A single glycine was the only loop residue in an otherwise helical site, surrounded by leucines, glutamines and lysines. The site belonged to a STAS domain-containing protein from an unclassified Neptuniibacter, and the binder was a nanobody. All structures here were modeled, so every effect on binding is a prediction, not a measurement.

Target sequence: MMDANSVLAMPEELSIANVTEWQQKLGNYLNSVDSVVLDGAQLSRVDTAALQLLTAFCLKAQNLQKSVEWKNPSDSLVKTACQLGLEKTLSLKND

Starting nanobody: QVQLQESGGGLVQAGGSLRLSCAASGNIFGIVITGWYRQAPGKEREFVASITSGGGTNYADSVKGRFTISRDNAKNTVYLQMNSLKPEDTAVYYCAVWKLISEDGFSITEYWGQGTQVTVSS

Residues are numbered sequentially along each chain, not by an antibody scheme. In the starting model, the nanobody's CDR3 lay along the target's helices, while its framework residues Tyr37 and Phe47 met the target around Leu84 and that glycine, Gly85. Each variant was made from the best design so far, called the parent.

## Variant 1: I33M and G56E

The verdict on I33M with G56E was a large predicted loss. In the parent, Ile33 of CDR1 rested against the target's Thr89, while Gly56 of CDR2 made no lasting contact. The variant could not be placed reliably, so neither the flexible methionine nor the added charge could be singled out.

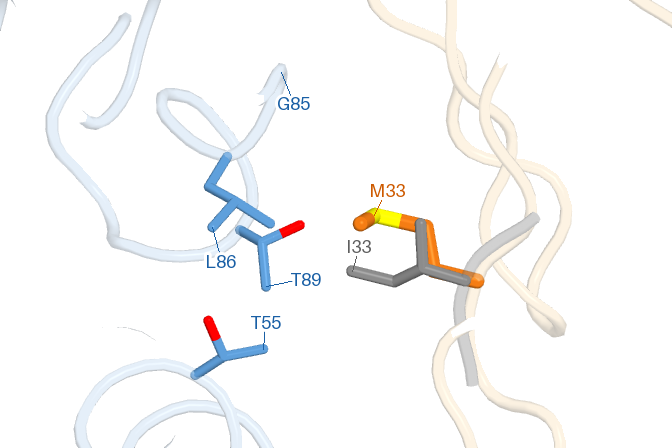
I33M near the target's Thr55, Leu86 and Thr89, with the old side chain gray, the new one orange and target residues blue. The close-ups each come from a single predicted structure, whose polar contacts are dashed; some don't hold up in repeat predictions, and the text doesn't count them.

## Variant 2: V32W and S50T

In silico, V32W with S50T sharply lowered predicted affinity. Val32 of CDR1 had leaned on the target's Leu59, and Ser50 of CDR2 had grazed Gly85. No dependable model of the complex emerged. Both replacements were larger, tryptophan especially, making crowding a plausible cause.

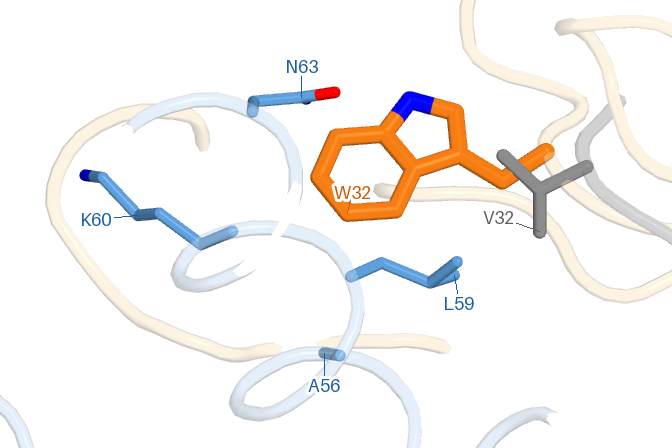
V32W beside the target's Ala56, Leu59 and Lys60.

## Variant 3: T52K and S107N

Given T52K and S107N, the nanobody was expected to bind about as before. In CDR2, Lys52 kept threonine's faint contact with the target's Thr89 and reached Gln62. In CDR3, Asn107 brushed the target's Gln23 as well as Ala56. Neither gained a firm hold, and the binder's Trp98 lost its packing against Gln52 and Leu86.

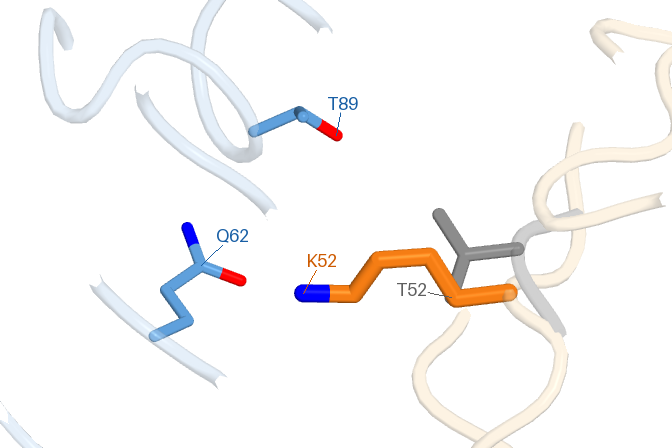
T52K near the target's Gln62 and Thr89.

## Variant 4: N58Y, D104N and F106T

The variant carrying N58Y, D104N and F106T was predicted to be a much weaker binder, and its position was uncertain. Asn58 of CDR2 had hydrogen-bonded to the target's Glu87 and Gly85 backbone. In CDR3, Asp104 had skimmed Lys60, and Phe106 had nestled among the target's Gln23, Leu26, Gly27, Leu53, Ala56, Phe57 and Lys60. A small, polar threonine would probably fill that hollow poorly, though the other mutations may have contributed.

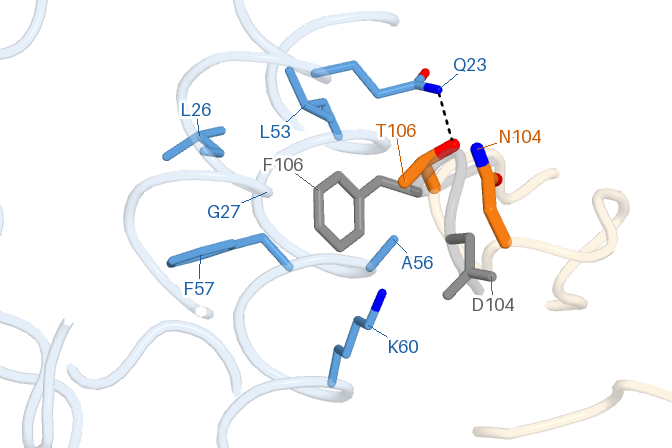
F106T and D104N with the target's Gln23, Leu53, Phe57 and Lys60.

## Variant 5: V32I and F106L

V32I with F106L was predicted to leave binding neither stronger nor weaker. The binder's Ile32 touched the target's Ala56 as well as Leu59. Leu106 retained Gln23, Leu53, Ala56 and Phe57 but gave up phenylalanine's other contacts. Elsewhere, the binder's Asp104 gained a hydrogen bond to Gln23 while Tyr37 lost its bond to Leu84. An aromatic ring appeared dispensable at position 106, but the starting design remained the parent.

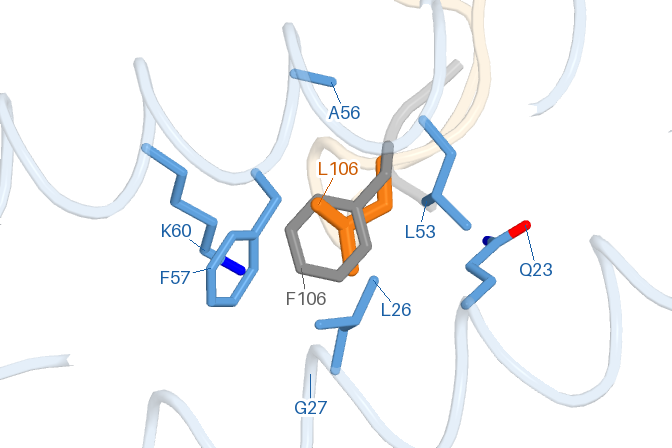
F106L among the target's Gln23, Leu53, Ala56 and Phe57.

## Variant 6: W98F and E103D

When W98F and E103D were examined, computed binding was greatly diminished. Both shortened CDR3 side chains: Trp98 had covered the target's Leu51, Gln52, Thr55 and Leu86, and Glu103 had lain against Lys60. The smaller residues may have fallen short of these partners, although no trustworthy model showed this.

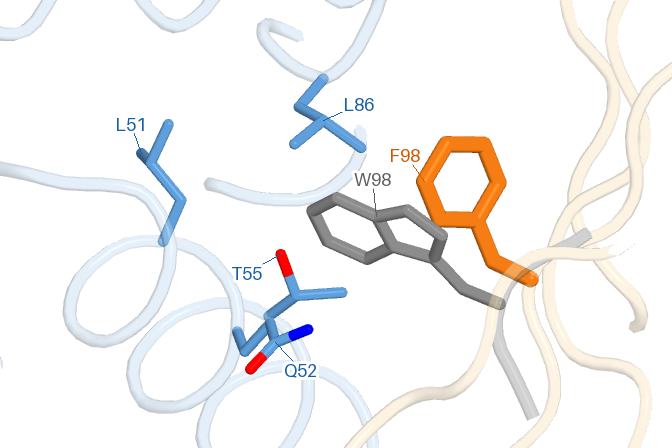
W98F facing the target's Leu51, Gln52, Thr55 and Leu86.

## Variant 7: G56S and E103K

G56S with E103K was judged a predicted loss, with no well-defined binding position. The binder's Gly56 had no consistent partner, but its Glu103 adjoined the target's Lys60. Reversing that charge could have introduced repulsion, although the serine's effect was not separated.

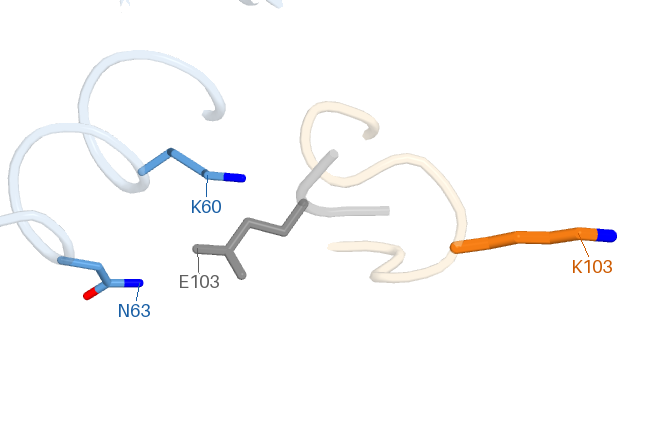
E103K, overlaid on the parent's pose, near the target's Lys60 and Asn63.

## Variant 8: F106L, S107N and E110I

F106L, S107N and E110I together raised modeled affinity greatly. Within CDR3, Leu106 sat against the target's Gln23, Phe57 and Lys60, and Asn107 lightly touched Gln23 and Ala56. Ile110 settled onto Gln52, which glutamate had only grazed. The binder's Asp104 also gained hydrogen bonds to Gln23 and, through its own backbone, Lys60, while Trp98 reached Leu84.

F106L and S107N had each appeared in a neutral variant, so either the nonpolar isoleucine or the combination may have made the difference. This design became the parent.

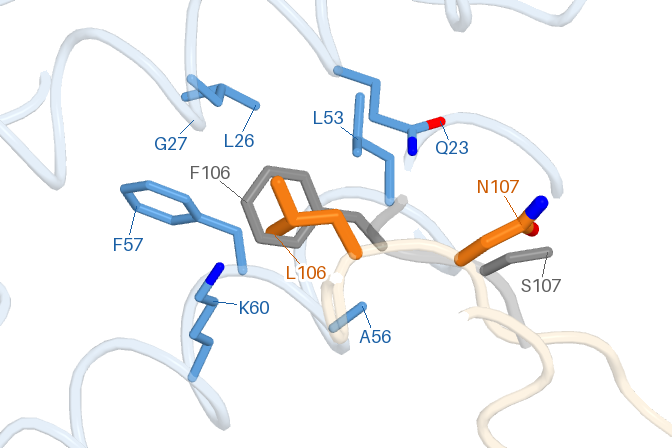
F106L and S107N with the target's Gln23, Ala56, Phe57 and Lys60.

## Variant 9: I108T and T109G

With I108T and T109G, the nanobody was expected to bind better. In CDR3, Thr108 preserved isoleucine's packing against the target's Ala56 and its backbone hydrogen bond to Gln52, and added a bond to the Gln52 backbone. Threonine suited this spot chemically, being branched like isoleucine but carrying a hydroxyl. Gly109 only skimmed Gln52, as its predecessor had, but may have eased the loop's fit, and the binder's Asn107 now hydrogen-bonded to Gln23. Both mutations were carried forward.

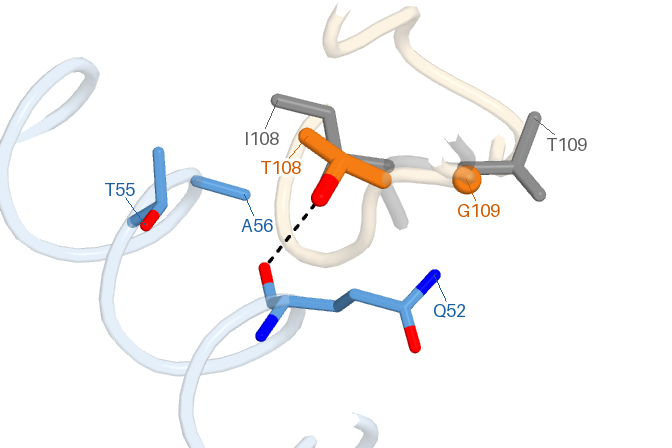
I108T and T109G along the target's Gln52, Thr55 and Ala56.

## Variant 10: V32W and S102T

Built from the new parent, the V32W and S102T variant was predicted to be far weaker and could not be positioned with confidence. The binder's Val32 had contacted the target's Leu59, whereas Ser102 of CDR3 had scarcely reached Gln23. V32W had now accompanied a large loss with different partners, suggesting that this position had room for isoleucine but not tryptophan.

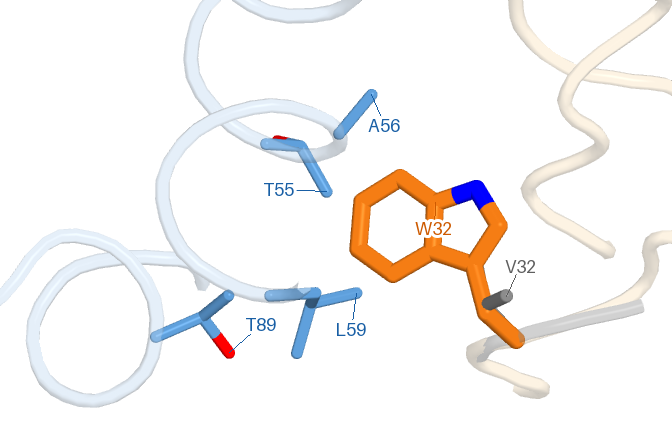
V32W, overlaid on the parent's pose, near the target's Thr55, Ala56 and Leu59.

## Variant 11: D104S, L106V and I110R

The predicted effect of D104S, L106V and I110R was that binding became much weaker, and no convincing complex was obtained. These CDR3 mutations shortened the aspartate bonded to the target's Gln23, shrank the leucine against Phe57, and replaced the isoleucine on Gln52 with a long, charged residue. Any of them could have been responsible.

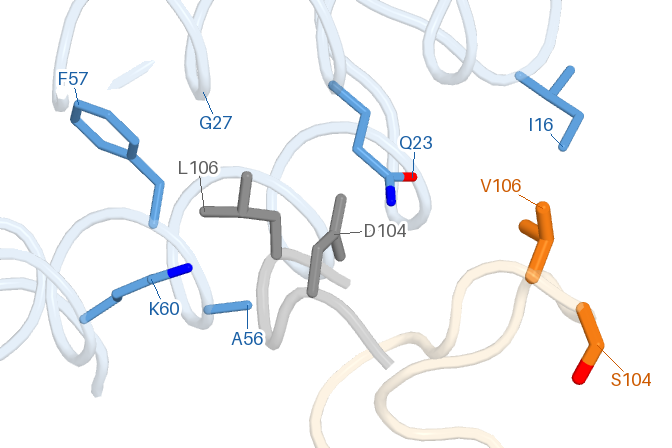
L106V and D104S, overlaid on the parent's pose, near the target's Gln23, Phe57 and Lys60.

## Variant 12: L100E and N107S

Modeled binding was severely diminished by L100E with N107S. In CDR3, Glu100 brought a charge near the target's Ala56 and Gln52 but hardly touched them. Ser107 made a backbone hydrogen bond to Gln52 in place of asparagine's bond to Gln23. The binder's Asp104 and Leu106 also let go of Gln23, and new packing elsewhere apparently did not compensate.

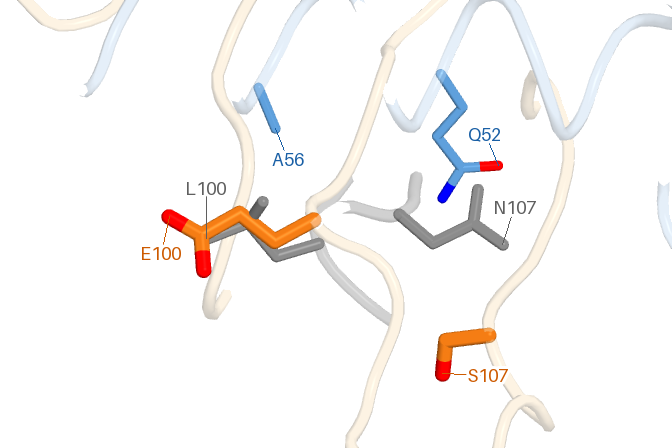
N107S and L100E near the target's Gln52 and Ala56, with the parent overlaid on the new pose.

## Variant 13: T52K and N58D

The verdict on T52K with N58D was a predicted gain. In CDR2, Asp58 gave up asparagine's hydrogen bond to the target's Gly85 backbone, but added a salt bridge to its existing contact with Lys88. Lys52 laid its long side chain against Leu59, whereas threonine had only brushed Thr89. An unfavorable approach between the binder's Lys64 and the target's Lys93 also disappeared. Charge pairing and packing could both have helped, and this variant became the parent.

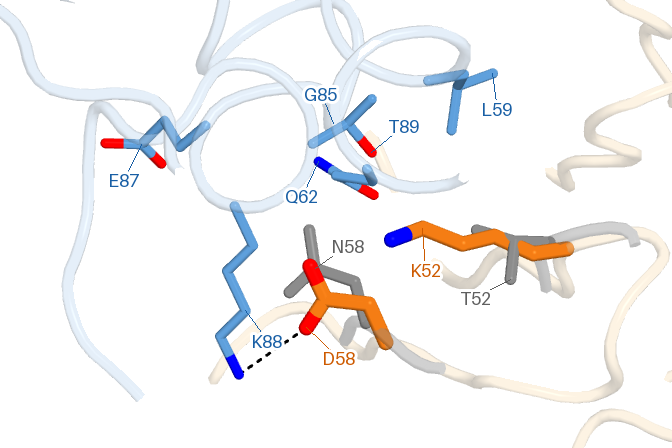
N58D and T52K with the target's Leu59, Gly85, Lys88 and Thr89.

## Variant 14: K52S, T108Y and G109S

In silico, K52S, T108Y and G109S lowered predicted affinity steeply and left the binding position unresolved. The binder's Ser52 was probably too short to reach the target's Leu59. In CDR3, a bulky tyrosine replaced the threonine bonded closely to Gln52, and serine replaced the flexible glycine beside it, so the loop may no longer have fitted the helix.

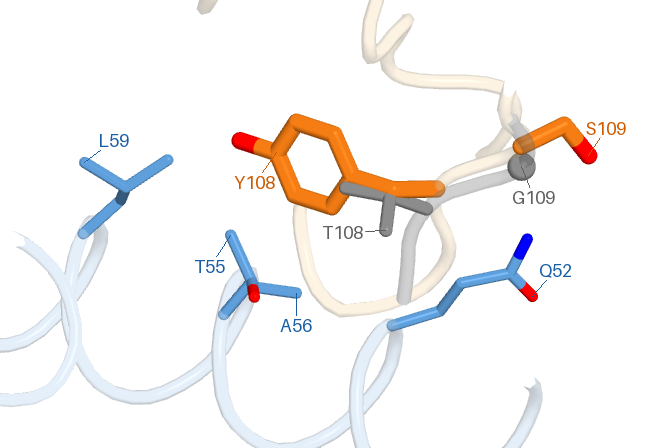
T108Y and G109S beside the target's Gln52, Thr55 and Ala56.

## Variant 15: D58N, D104R and L106F

Given D58N, D104R and L106F, the nanobody was expected to bind far worse. Its Asn58 hydrogen-bonded to the target's Gly85 and Glu87 but lost the salt bridge to Lys88. Arg104 lost aspartate's bonds to Gln23 and Lys60, while Phe106 traded Phe57 for Gly27 and Leu30. The binder's Asn107 also released Gln23. The ring's new contacts seemingly could not offset the missing polar ones.

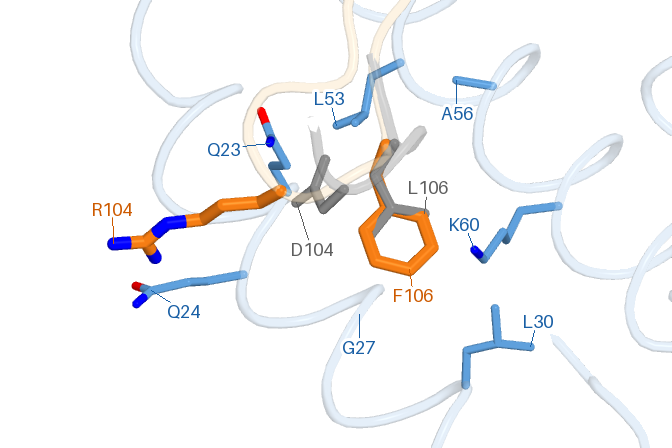
L106F and D104R with the target's Gln23, Gly27, Leu30 and Lys60.

## Variant 16: W98E and T108N

The W98E and T108N variant was computed to be much weaker than the parent, with no reliable placement. In CDR3, Trp98 had spanned the target's Gln52, Thr55, Leu84 and Leu86, a largely nonpolar surface ill suited to glutamate. Asn108 may also have failed to reproduce threonine's fit against Gln52 and Ala56.

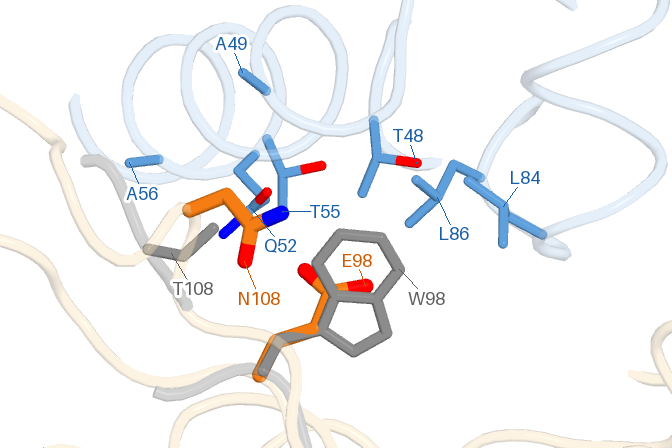
W98E and T108N, overlaid on the parent's pose, near the target's Gln52, Thr55, Leu84 and Leu86.

## Variant 17: G105K and L106W

G105K with L106W was predicted to make binding far weaker. In CDR3, Lys105 grazed the target's Ala56 but lost glycine's slight contact with Lys60. Trp106 reached Gly27 and Leu30 at the expense of Phe57. The binder's Asp104 lost its bond to Lys60, Asn107 lost its bond to Gln23, and Lys64 again neared the target's Lys93. The added bulk may have displaced the loop.

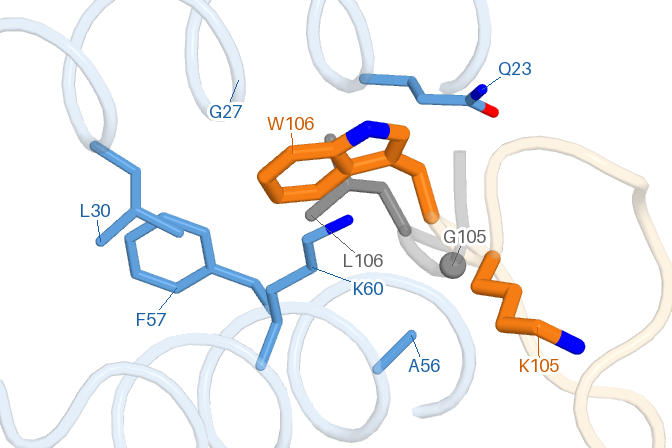
L106W and G105K with the target's Gln23, Gly27, Leu30, Phe57 and Lys60.

## The resulting design

Variant 13 was the best overall, carrying T52K, N58D, F106L, S107N, I108T, T109G and E110I. Its interface was modeled with confidence, and it was predicted to bind far better than the starting nanobody.

Final sequence: QVQLQESGGGLVQAGGSLRLSCAASGNIFGIVITGWYRQAPGKEREFVASIKSGGGTDYADSVKGRFTISRDNAKNTVYLQMNSLKPEDTAVYYCAVWKLISEDGLNTGIYWGQGTQVTVSS

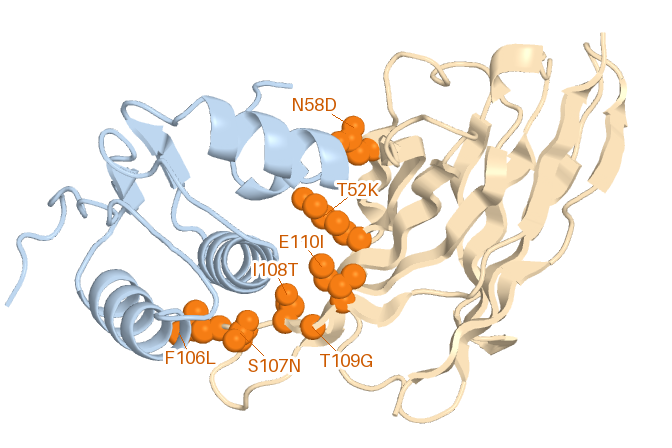
The final complex, with the target pale blue, the nanobody pale orange and side chains differing from the start as orange spheres.

The predictions favored a CDR3 that combined packing with hydrogen bonds. The binder's Trp98 covered the target's Leu84 and Leu86, a medium-sized leucine at 106 met Phe57, and a nonpolar isoleucine at 110 rested on Gln52. Asp104 and Asn107 held Gln23, while a compact threonine at 108, followed by glycine, bonded to Gln52. Outside CDR3, the models favored an acidic residue at 58 facing the target's Lys88, aliphatic residues at 32 and 33 and a long lysine at 52 around Leu59, and the original Tyr37 and Phe47 against Leu84.

Since mutations always came in groups, individual preferences remained inferences. With that caution, the predictions argued against tryptophan at 32, replacing Trp98, shrinking 106 below leucine or enlarging it once the loop was hydrogen-bonded, and placing positive charges at 103 to 105, near the target's Lys60.